Fitting a nanobody to a Corynebacterium polyketide cyclase

The surface this nanobody covered on its target, a polyketide cyclase from Corynebacterium, had a mixed character. It included hydrophobic side chains from several strands, a loop bearing proline and methionine, and a polar loop leading into an acidic helix. Every structure and binding outcome described here was computed, and none was measured.

Target sequence: MSPSSAPPPDQKIYEIARDLPRLPAWASGLASGTLSLIDANSLHLESPMGLVHTEFTPINTYGILDHVVTLPDGTKVLNPFRVIPHDTGSELIFTVRPNENFEEDCQAVAADLERLVALAEK

Starting nanobody: EVQLVESGGGLVQPGGSLTLSCAASGFTFSSSAMAWYRQAPGKKRELVAGIADDGGTNYMDSVKGRFTISRDNAKNSVYLQMNSLRAEDTAVYYCAAQLSKRFPEFYWGQGTLVTVSS

Folding the sequences together gives this model.
Amino acid sequence: MSPSSAPPPDQKIYEIARDLPRLPAWASGLASGTLSLIDANSLHLESPMGLVHTEFTPINTYGILDHVVTLPDGTKVLNPFRVIPHDTGSELIFTVRPNENFEEDCQAVAADLERLVALAEK
Amino acid sequence: EVQLVESGGGLVQPGGSLTLSCAASGFTFSSSAMAWYRQAPGKKRELVAGIADDGGTNYMDSVKGRFTISRDNAKNSVYLQMNSLRAEDTAVYYCAAQLSKRFPEFYWGQGTLVTVSS
């Protein structure tokens, strides 16, 4: 047994992250009852602002998890999210856009990505 | 650290009223959307009422006309006035905050129990 290990391969992390029904297992803000799958690439969420639509890039072999969030007023927000192979594991890159709660968003994303990696290591 | 602390839950008879409060800290409250969700035993958590940063509100159909969500940006607080309570309103009520308009990241309080029973 080895208590020290590299982060999991990018393929495993991608598989977990792109399995949309599993989002509540690592994205701590989600509750499974508030999320509805629409198709293989998209979901709806009952949010405090109203109904939100999220559309992911189609399943791919490049580690691309970019997704567009459409707010109830029709505003669209792109969230770049990538899983990149690295020597002994992976790099996870999520772009947080500037906003009035930027530091809190960065901390939440970092914590969620840590949970995602933890799932992949099991 | 984002914190949401609910209060005001309790035991109430059918037809009665309660006001729930949620005190928020650790984020820019005035630019965030706030909501009350509830979860009854064995059921999925459901949105009861939401209030956007601009004050726009939304309600689930079964509570319209009975519940009123409001916010006080000076006190970093959101409220749920619950009138004409029914047995089916029995649940743990959760305050929720959405700080980001991007991928839906919610922060949750620990909940406050509302029991409607004769």

Residues are numbered sequentially along each chain, without an antibody numbering scheme. At the start, the binder's CDR1 loop hydrogen-bonded to target Glu100 and Asn101, while residues from all three CDRs gathered around target Pro48. CDR3 reached across the strands and the helix. Each mutant was made from the working design, meaning the best nanobody so far, and compared with it.

The first mutant combined Leu99 to Trp with Glu105 to Arg and scored below the starting design. Trp99 added a hydrogen bond to target Asp105. Arg105 replaced a repulsion from target Asp112 with a salt bridge, but sat near the target's positive Arg115. That repulsion, and a lost bond between binder Ser32 and target Asn101, may have offset the gains.

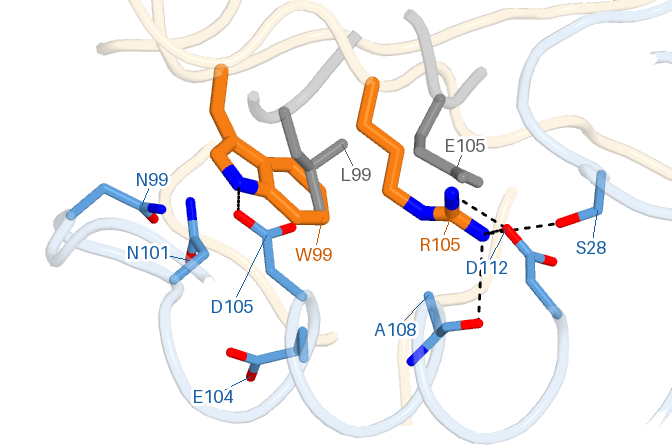
Leu99 to Trp and Glu105 to Arg near target Asp105 and Asp112, with old side chains gray, new ones orange and target residues blue. Throughout, dashed lines are the polar contacts of just the one model drawn; the text follows the consensus of the predictions, so the two can differ.

Gly50 to Ile, in CDR2, was predicted to be very damaging. The glycine had only grazed target Pro48, and the mutant could not be placed reliably. A branched side chain probably needed more room than was available.

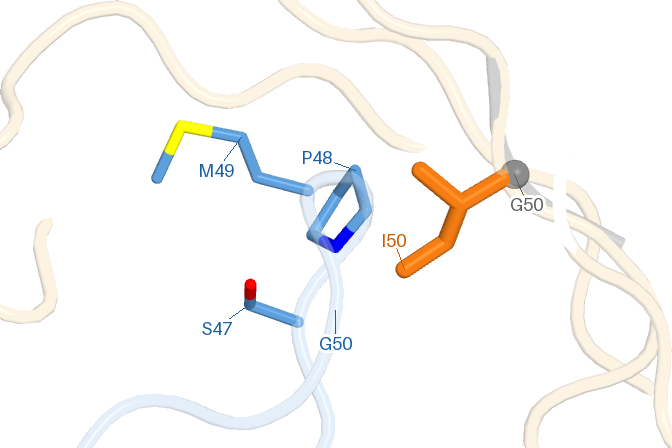
Gly50 to Ile, laid onto the earlier pose, beside target Pro48 and Met49.

Arg102 to Tyr, in CDR3, was predicted to boost binding and became the working design. The tyrosine kept the contacts with target Val77 and Arg97, added Asn99, and made a backbone hydrogen bond to Asn79. Binder Phe103 also gained contact with target Asp105. A neutral ring plausibly made a better neighbor for the target's arginine than another positive charge did.

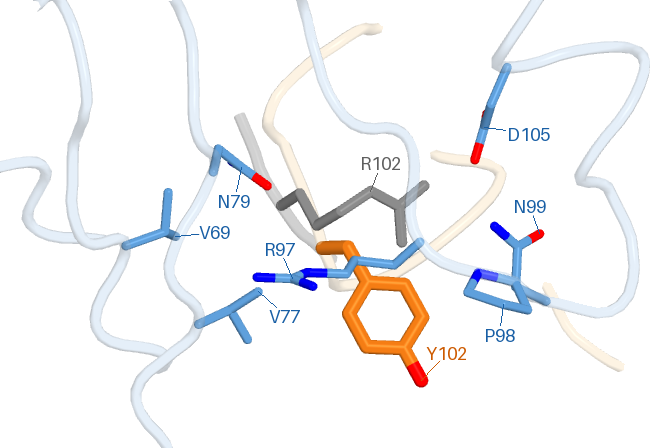
Arg102 to Tyr among target Val77, Asn79, Arg97 and Asn99.

Pairing Glu105 to Gly with Phe106 to Tyr gave a far poorer predicted binder, with no dependable placement. Phe106 had rested against target Gly29, Leu45, Ser47 and Pro48. An added hydroxyl may have fitted badly there, or the glycine may have loosened CDR3.

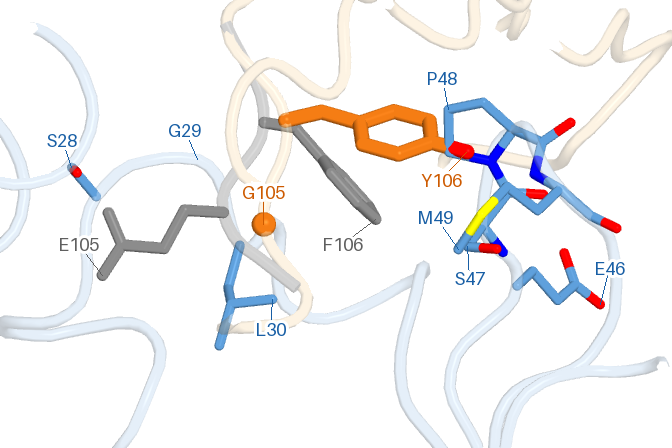
Glu105 to Gly and Phe106 to Tyr, laid onto the earlier pose, near target Gly29 and Pro48.

Asn58 to Glu, Leu99 to Lys and Tyr102 to Asp together scored far below the working design. The original residues had bonded to the backbone of target Pro48, touched Glu104 and covered Val77, respectively. All three became charged, but the modeled complex was too uncertain to show which mattered.

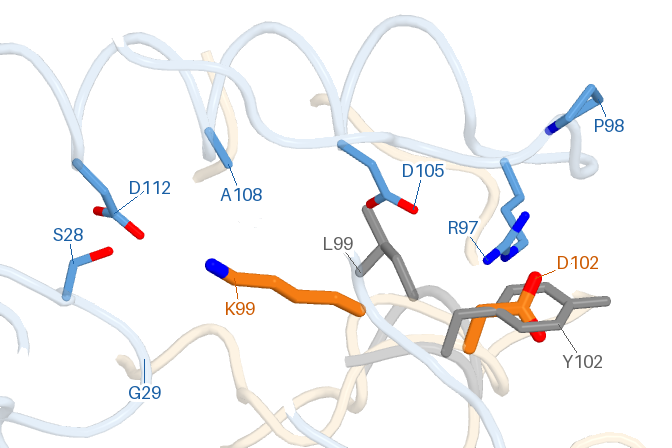
Leu99 to Lys and Tyr102 to Asp, shown with target Arg97, Asp105 and Asp112.

Ala35 to Ile with Tyr102 to Gln was predicted to destabilize the complex greatly. Gln102 formed several hydrogen bonds, and Ile35 still touched target Pro48. However, binder Ala33 lost that proline, and binder Tyr37 lost target Thr34 and Glu46. The larger residue at 35 may have wedged this side apart, though the missing ring at 102 could also have contributed.

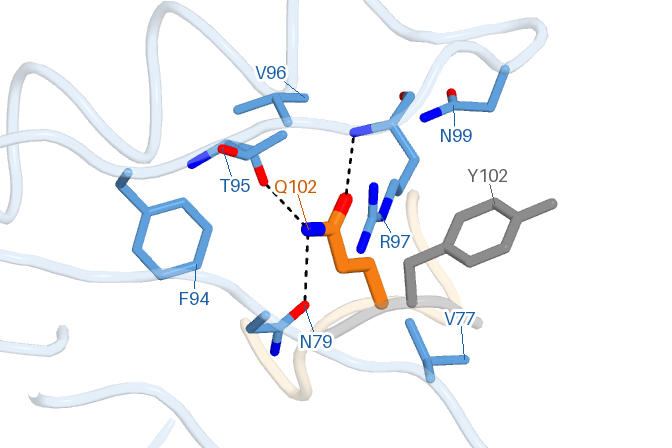
Tyr102 to Gln near target Asn79, Thr95 and Arg97.

Glu105 to Lys alone was predicted to diminish binding. It removed the repulsion from target Asp112 and touched Ala108, but made no salt bridge. Binder Ile51 gained a backbone bond to target Pro48, while Tyr37 lost its contacts and Tyr102 slipped off target Asn99. Those losses apparently outweighed the charge relief.

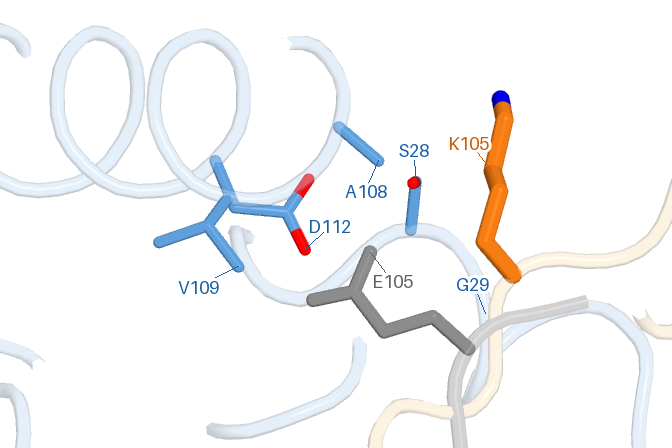
Glu105 to Lys beside target Ala108 and Asp112.

With Leu99 to Pro, the nanobody scored far below the working design and had no well-defined position. Leu99 had lain against target Asn101 and Glu104, with a backbone bond to the former. Proline's rigid ring may have distorted the base of CDR3.

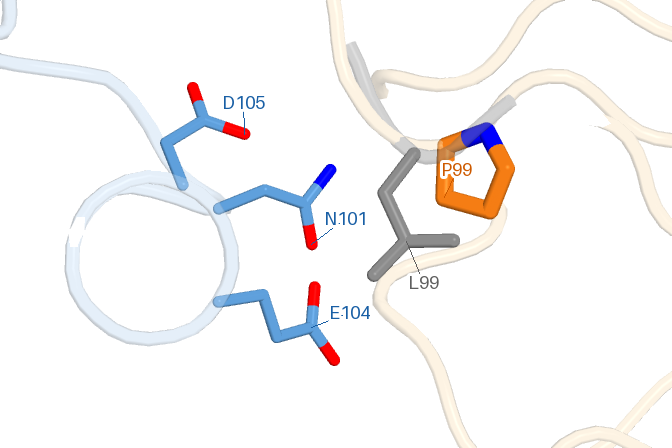
Leu99 to Pro with target Asn101, Glu104 and Asp105.

Gly50 to Ile, retried with Tyr102 present, was again predicted to be very damaging. No reliable complex emerged, consistent with a shortage of space beside target Pro48.

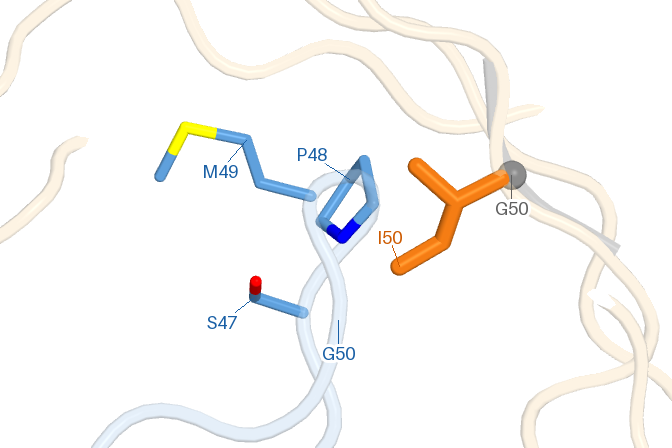
Gly50 to Ile, overlaid on the earlier pose, near target Ser47, Pro48 and Met49.

Glu105 to Lys combined with Phe106 to Leu gave a better predicted binder, and both were carried forward. Lys105 again touched target Ala108, and Leu106 kept only Pro48 of the phenylalanine's partners. Tyr37 again lost its contacts, but binder Phe103 now reached target Ala108. Since the lysine alone had hurt, the leucine made the difference in this pairing, perhaps by giving CDR3 room to settle against the helix.

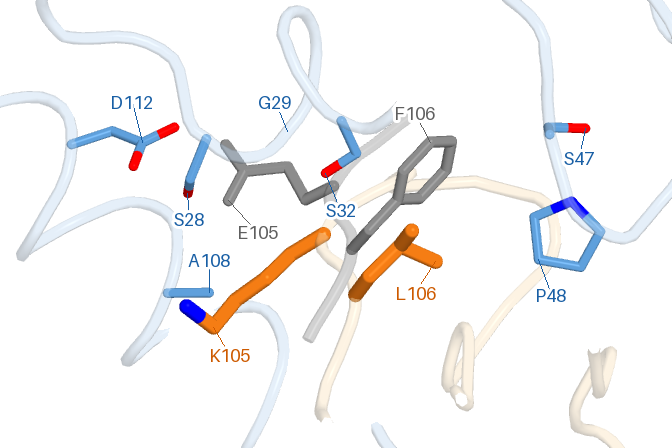
Glu105 to Lys and Phe106 to Leu near target Pro48 and Ala108.

A mutant carrying Ala33 to Tyr, Lys101 to Met and Pro104 to Ser scored far below this new working design. Met101 widened its hydrophobic contacts, but Tyr33 traded target Pro48 for Met49, and Ser104 only brushed the target Leu45 that proline had rested on. Binder Ser31 and Ser32 also lost their bonds to target Asn101. A small polar residue facing hydrophobic strands was one plausible cost.

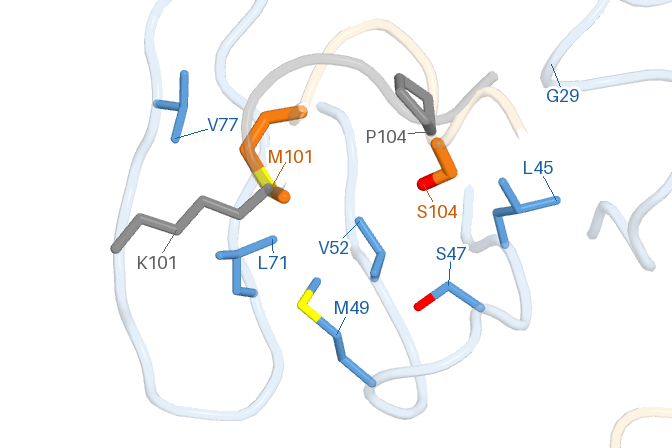
Lys101 to Met and Pro104 to Ser with target Leu45, Met49 and Leu71.

Leu99 to Pro, Tyr102 to Arg and Pro104 to Phe were jointly predicted to diminish binding sharply. Phe104 spread over more of the target around Leu45, but Pro99 lost target Glu104, and Arg102 put a positive charge back beside target Arg97. Either could have masked a benefit at 104.

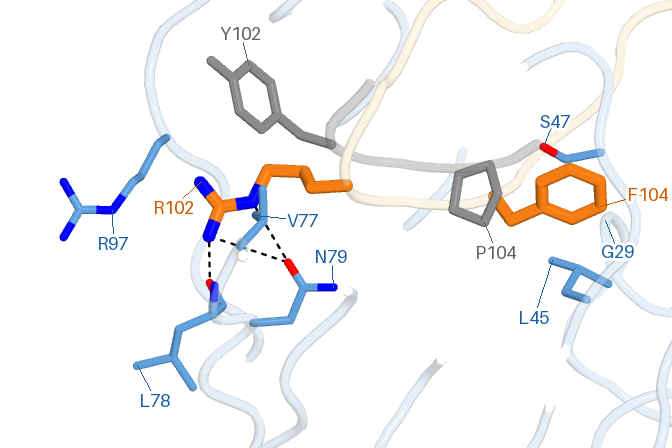
Tyr102 to Arg and Pro104 to Phe with target Leu45, Val77 and Arg97.

Gln98 to Asn made a far poorer predicted binder. Gln98 had leaned on target Pro48, whereas the mutant bound in a different orientation, with Asn98 only skimming target Met49, Leu71 and Asp73. Both side chains end in an amide, so reach seemed to be what mattered.

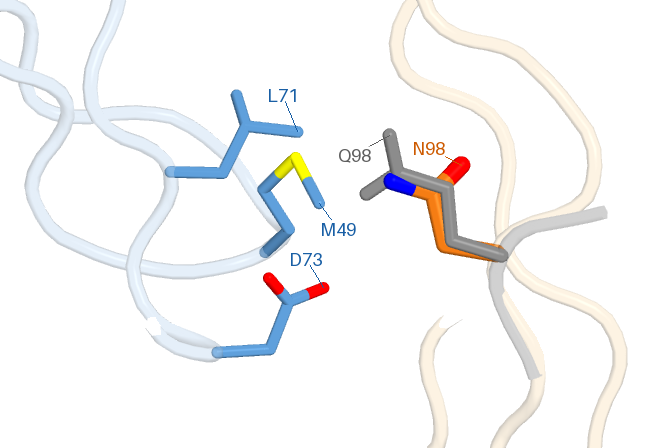
Gln98 to Asn, with the old binder laid onto the new pose, near target Met49, Leu71 and Asp73.

Tyr102 to Phe plus Phe103 to Pro was predicted to destabilize the complex severely. The ring at 102 shifted from target Val77, Arg97 and Asn99 to Val69 and Asn79. Pro103 kept target Val109 but lost Phe94 and Ala108, and binder Pro104 left target Leu45. Consecutive prolines may have reshaped the loop.

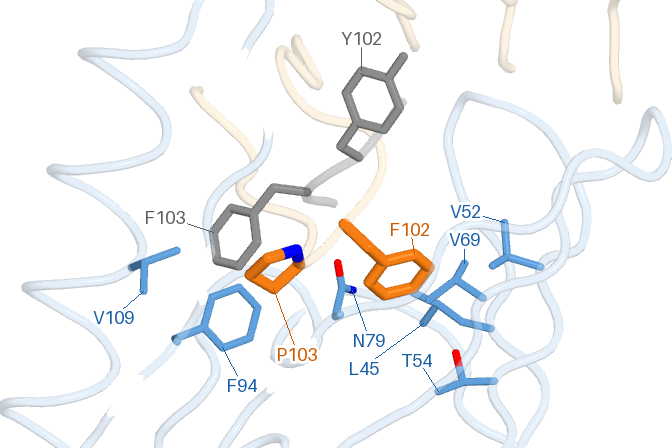
Tyr102 to Phe and Phe103 to Pro among target Val69, Asn79, Phe94 and Val109.

Phe27 to Tyr, Ser32 to Gly and Lys101 to Arg were predicted to be tolerated, scoring about level with the working design, and were not kept. Arg101 gained a salt bridge to target Asp73, and Tyr27 settled against target Asn101. CDR1 meanwhile lost hydrogen bonds to target Glu100 and Asn101, so the effects may have canceled.

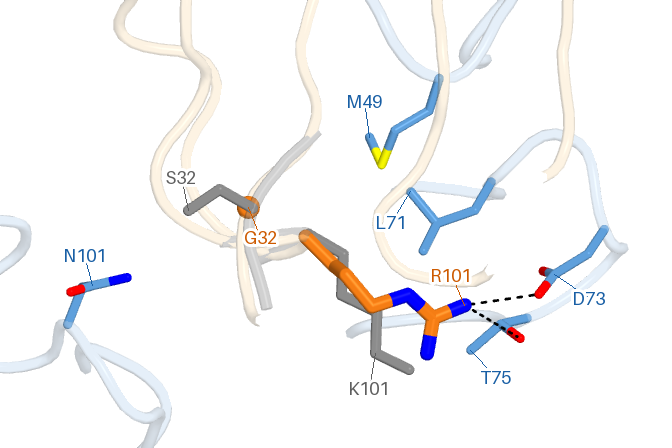
Ser32 to Gly and Lys101 to Arg with target Leu71, Asp73 and Asn101.

Leu99 to Pro, tried alone on this working design, was again predicted to be very damaging. The backbone bond to target Asn101 survived, but contact with Glu104 disappeared and binder Phe103 left target Ala108. New contacts around target Pro48 and Met49 apparently could not replace that hold on the helix.

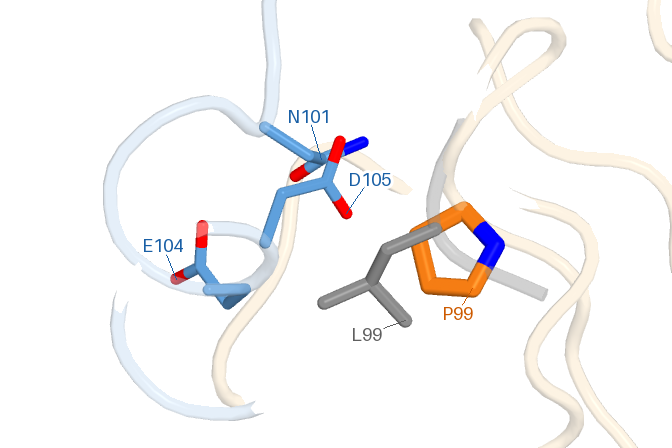
Leu99 to Pro beside target Asn101 and Glu104.

Ser100 to Leu with Lys105 to His scored far below the working design. His105 gained hydrogen bonds to target Ser28 and Asp112, but Leu100 put a greasy side chain against target Asp105, where serine had offered a hydrogen bond. That mismatch may have been the larger effect, and bonds from binder Ser32 and Leu99 to target Asn101 vanished too.

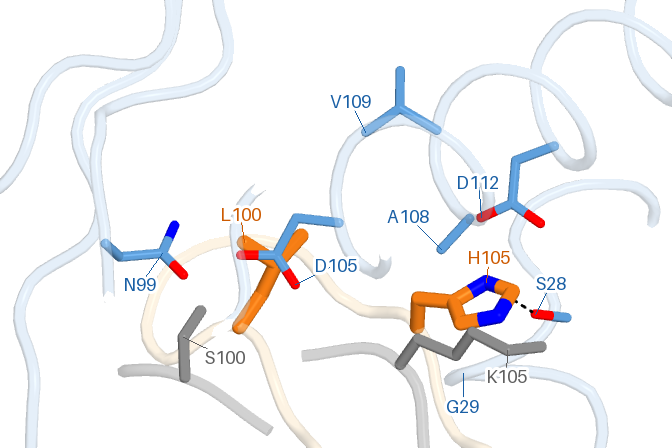
Ser100 to Leu and Lys105 to His near target Ser28, Asp105 and Asp112.

Ala52 to Thr, Phe103 to Tyr and Pro104 to Leu were together predicted to stabilize the complex and were kept. Ala52 had scarcely reached target Pro48, whereas Thr52 rested on Met49. Tyr103 retained the ring's hydrophobic partners and added a hydrogen bond to target Asp112. Leu104 covered target Leu45, Met49 and Val52, and its backbone bonded to target Gly29 and Ser32, possibly helped by the amide hydrogen that proline lacks. CDR1 gave up some contacts, and no single mutation could be credited.

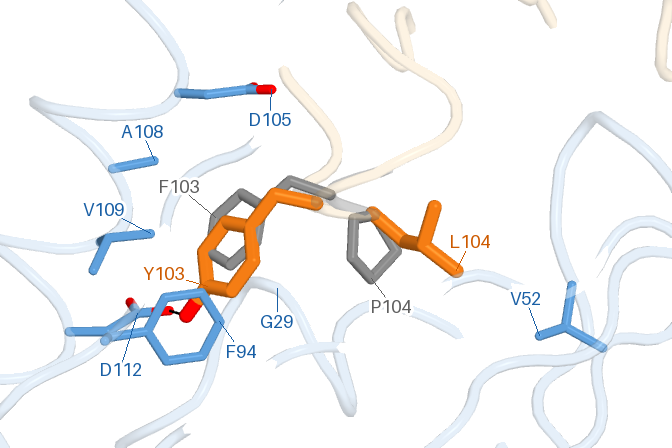
Phe103 to Tyr and Pro104 to Leu among target Gly29, Val52, Phe94 and Asp112.

That mutant was the best overall and a far better predicted binder than the start. It carried Thr52, Tyr102, Tyr103, Leu104, Lys105 and Leu106.

Final nanobody: EVQLVESGGGLVQPGGSLTLSCAASGFTFSSSAMAWYRQAPGKKRELVAGITDDGGTNYMDSVKGRFTISRDNAKNSVYLQMNSLRAEDTAVYYCAAQLSKYYLKLYWGQGTLVTVSS

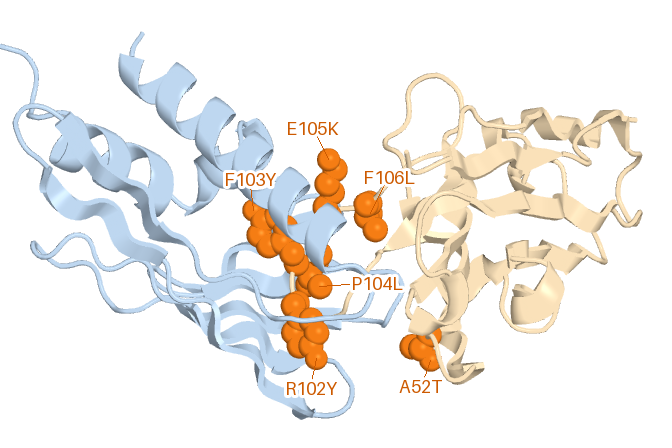
The final complex, with the target pale blue, the binder pale orange and side chains that differ from the start as orange spheres.

On this target, the predictions favored an interface carried by CDR3. Its base did best with the reach of Gln98 toward target Pro48, with Leu99 against target Asn101 and Glu104, and with a small hydrogen-bonding Ser100 at target Asp105. Lysine or arginine appeared acceptable at 101. Further along, the favored design had tyrosine at 102 beside target Arg97, an aromatic at 103 able to bond to the acidic helix, and a hydrophobic residue at 104 over target Leu45. Leucine was preferred to phenylalanine at 106 when Lys105 was present.

The predictions argued against a bulky residue at binder position 50, proline at 99 and a shorter side chain at 98. Leucine at 100, proline at 103 and serine at 104 were also suspect, although each appeared only alongside other mutations. Simply placing a positive charge at 105 opposite the acidic helix was not enough, and added hydrogen bonds often failed to pay when contacts elsewhere were lost.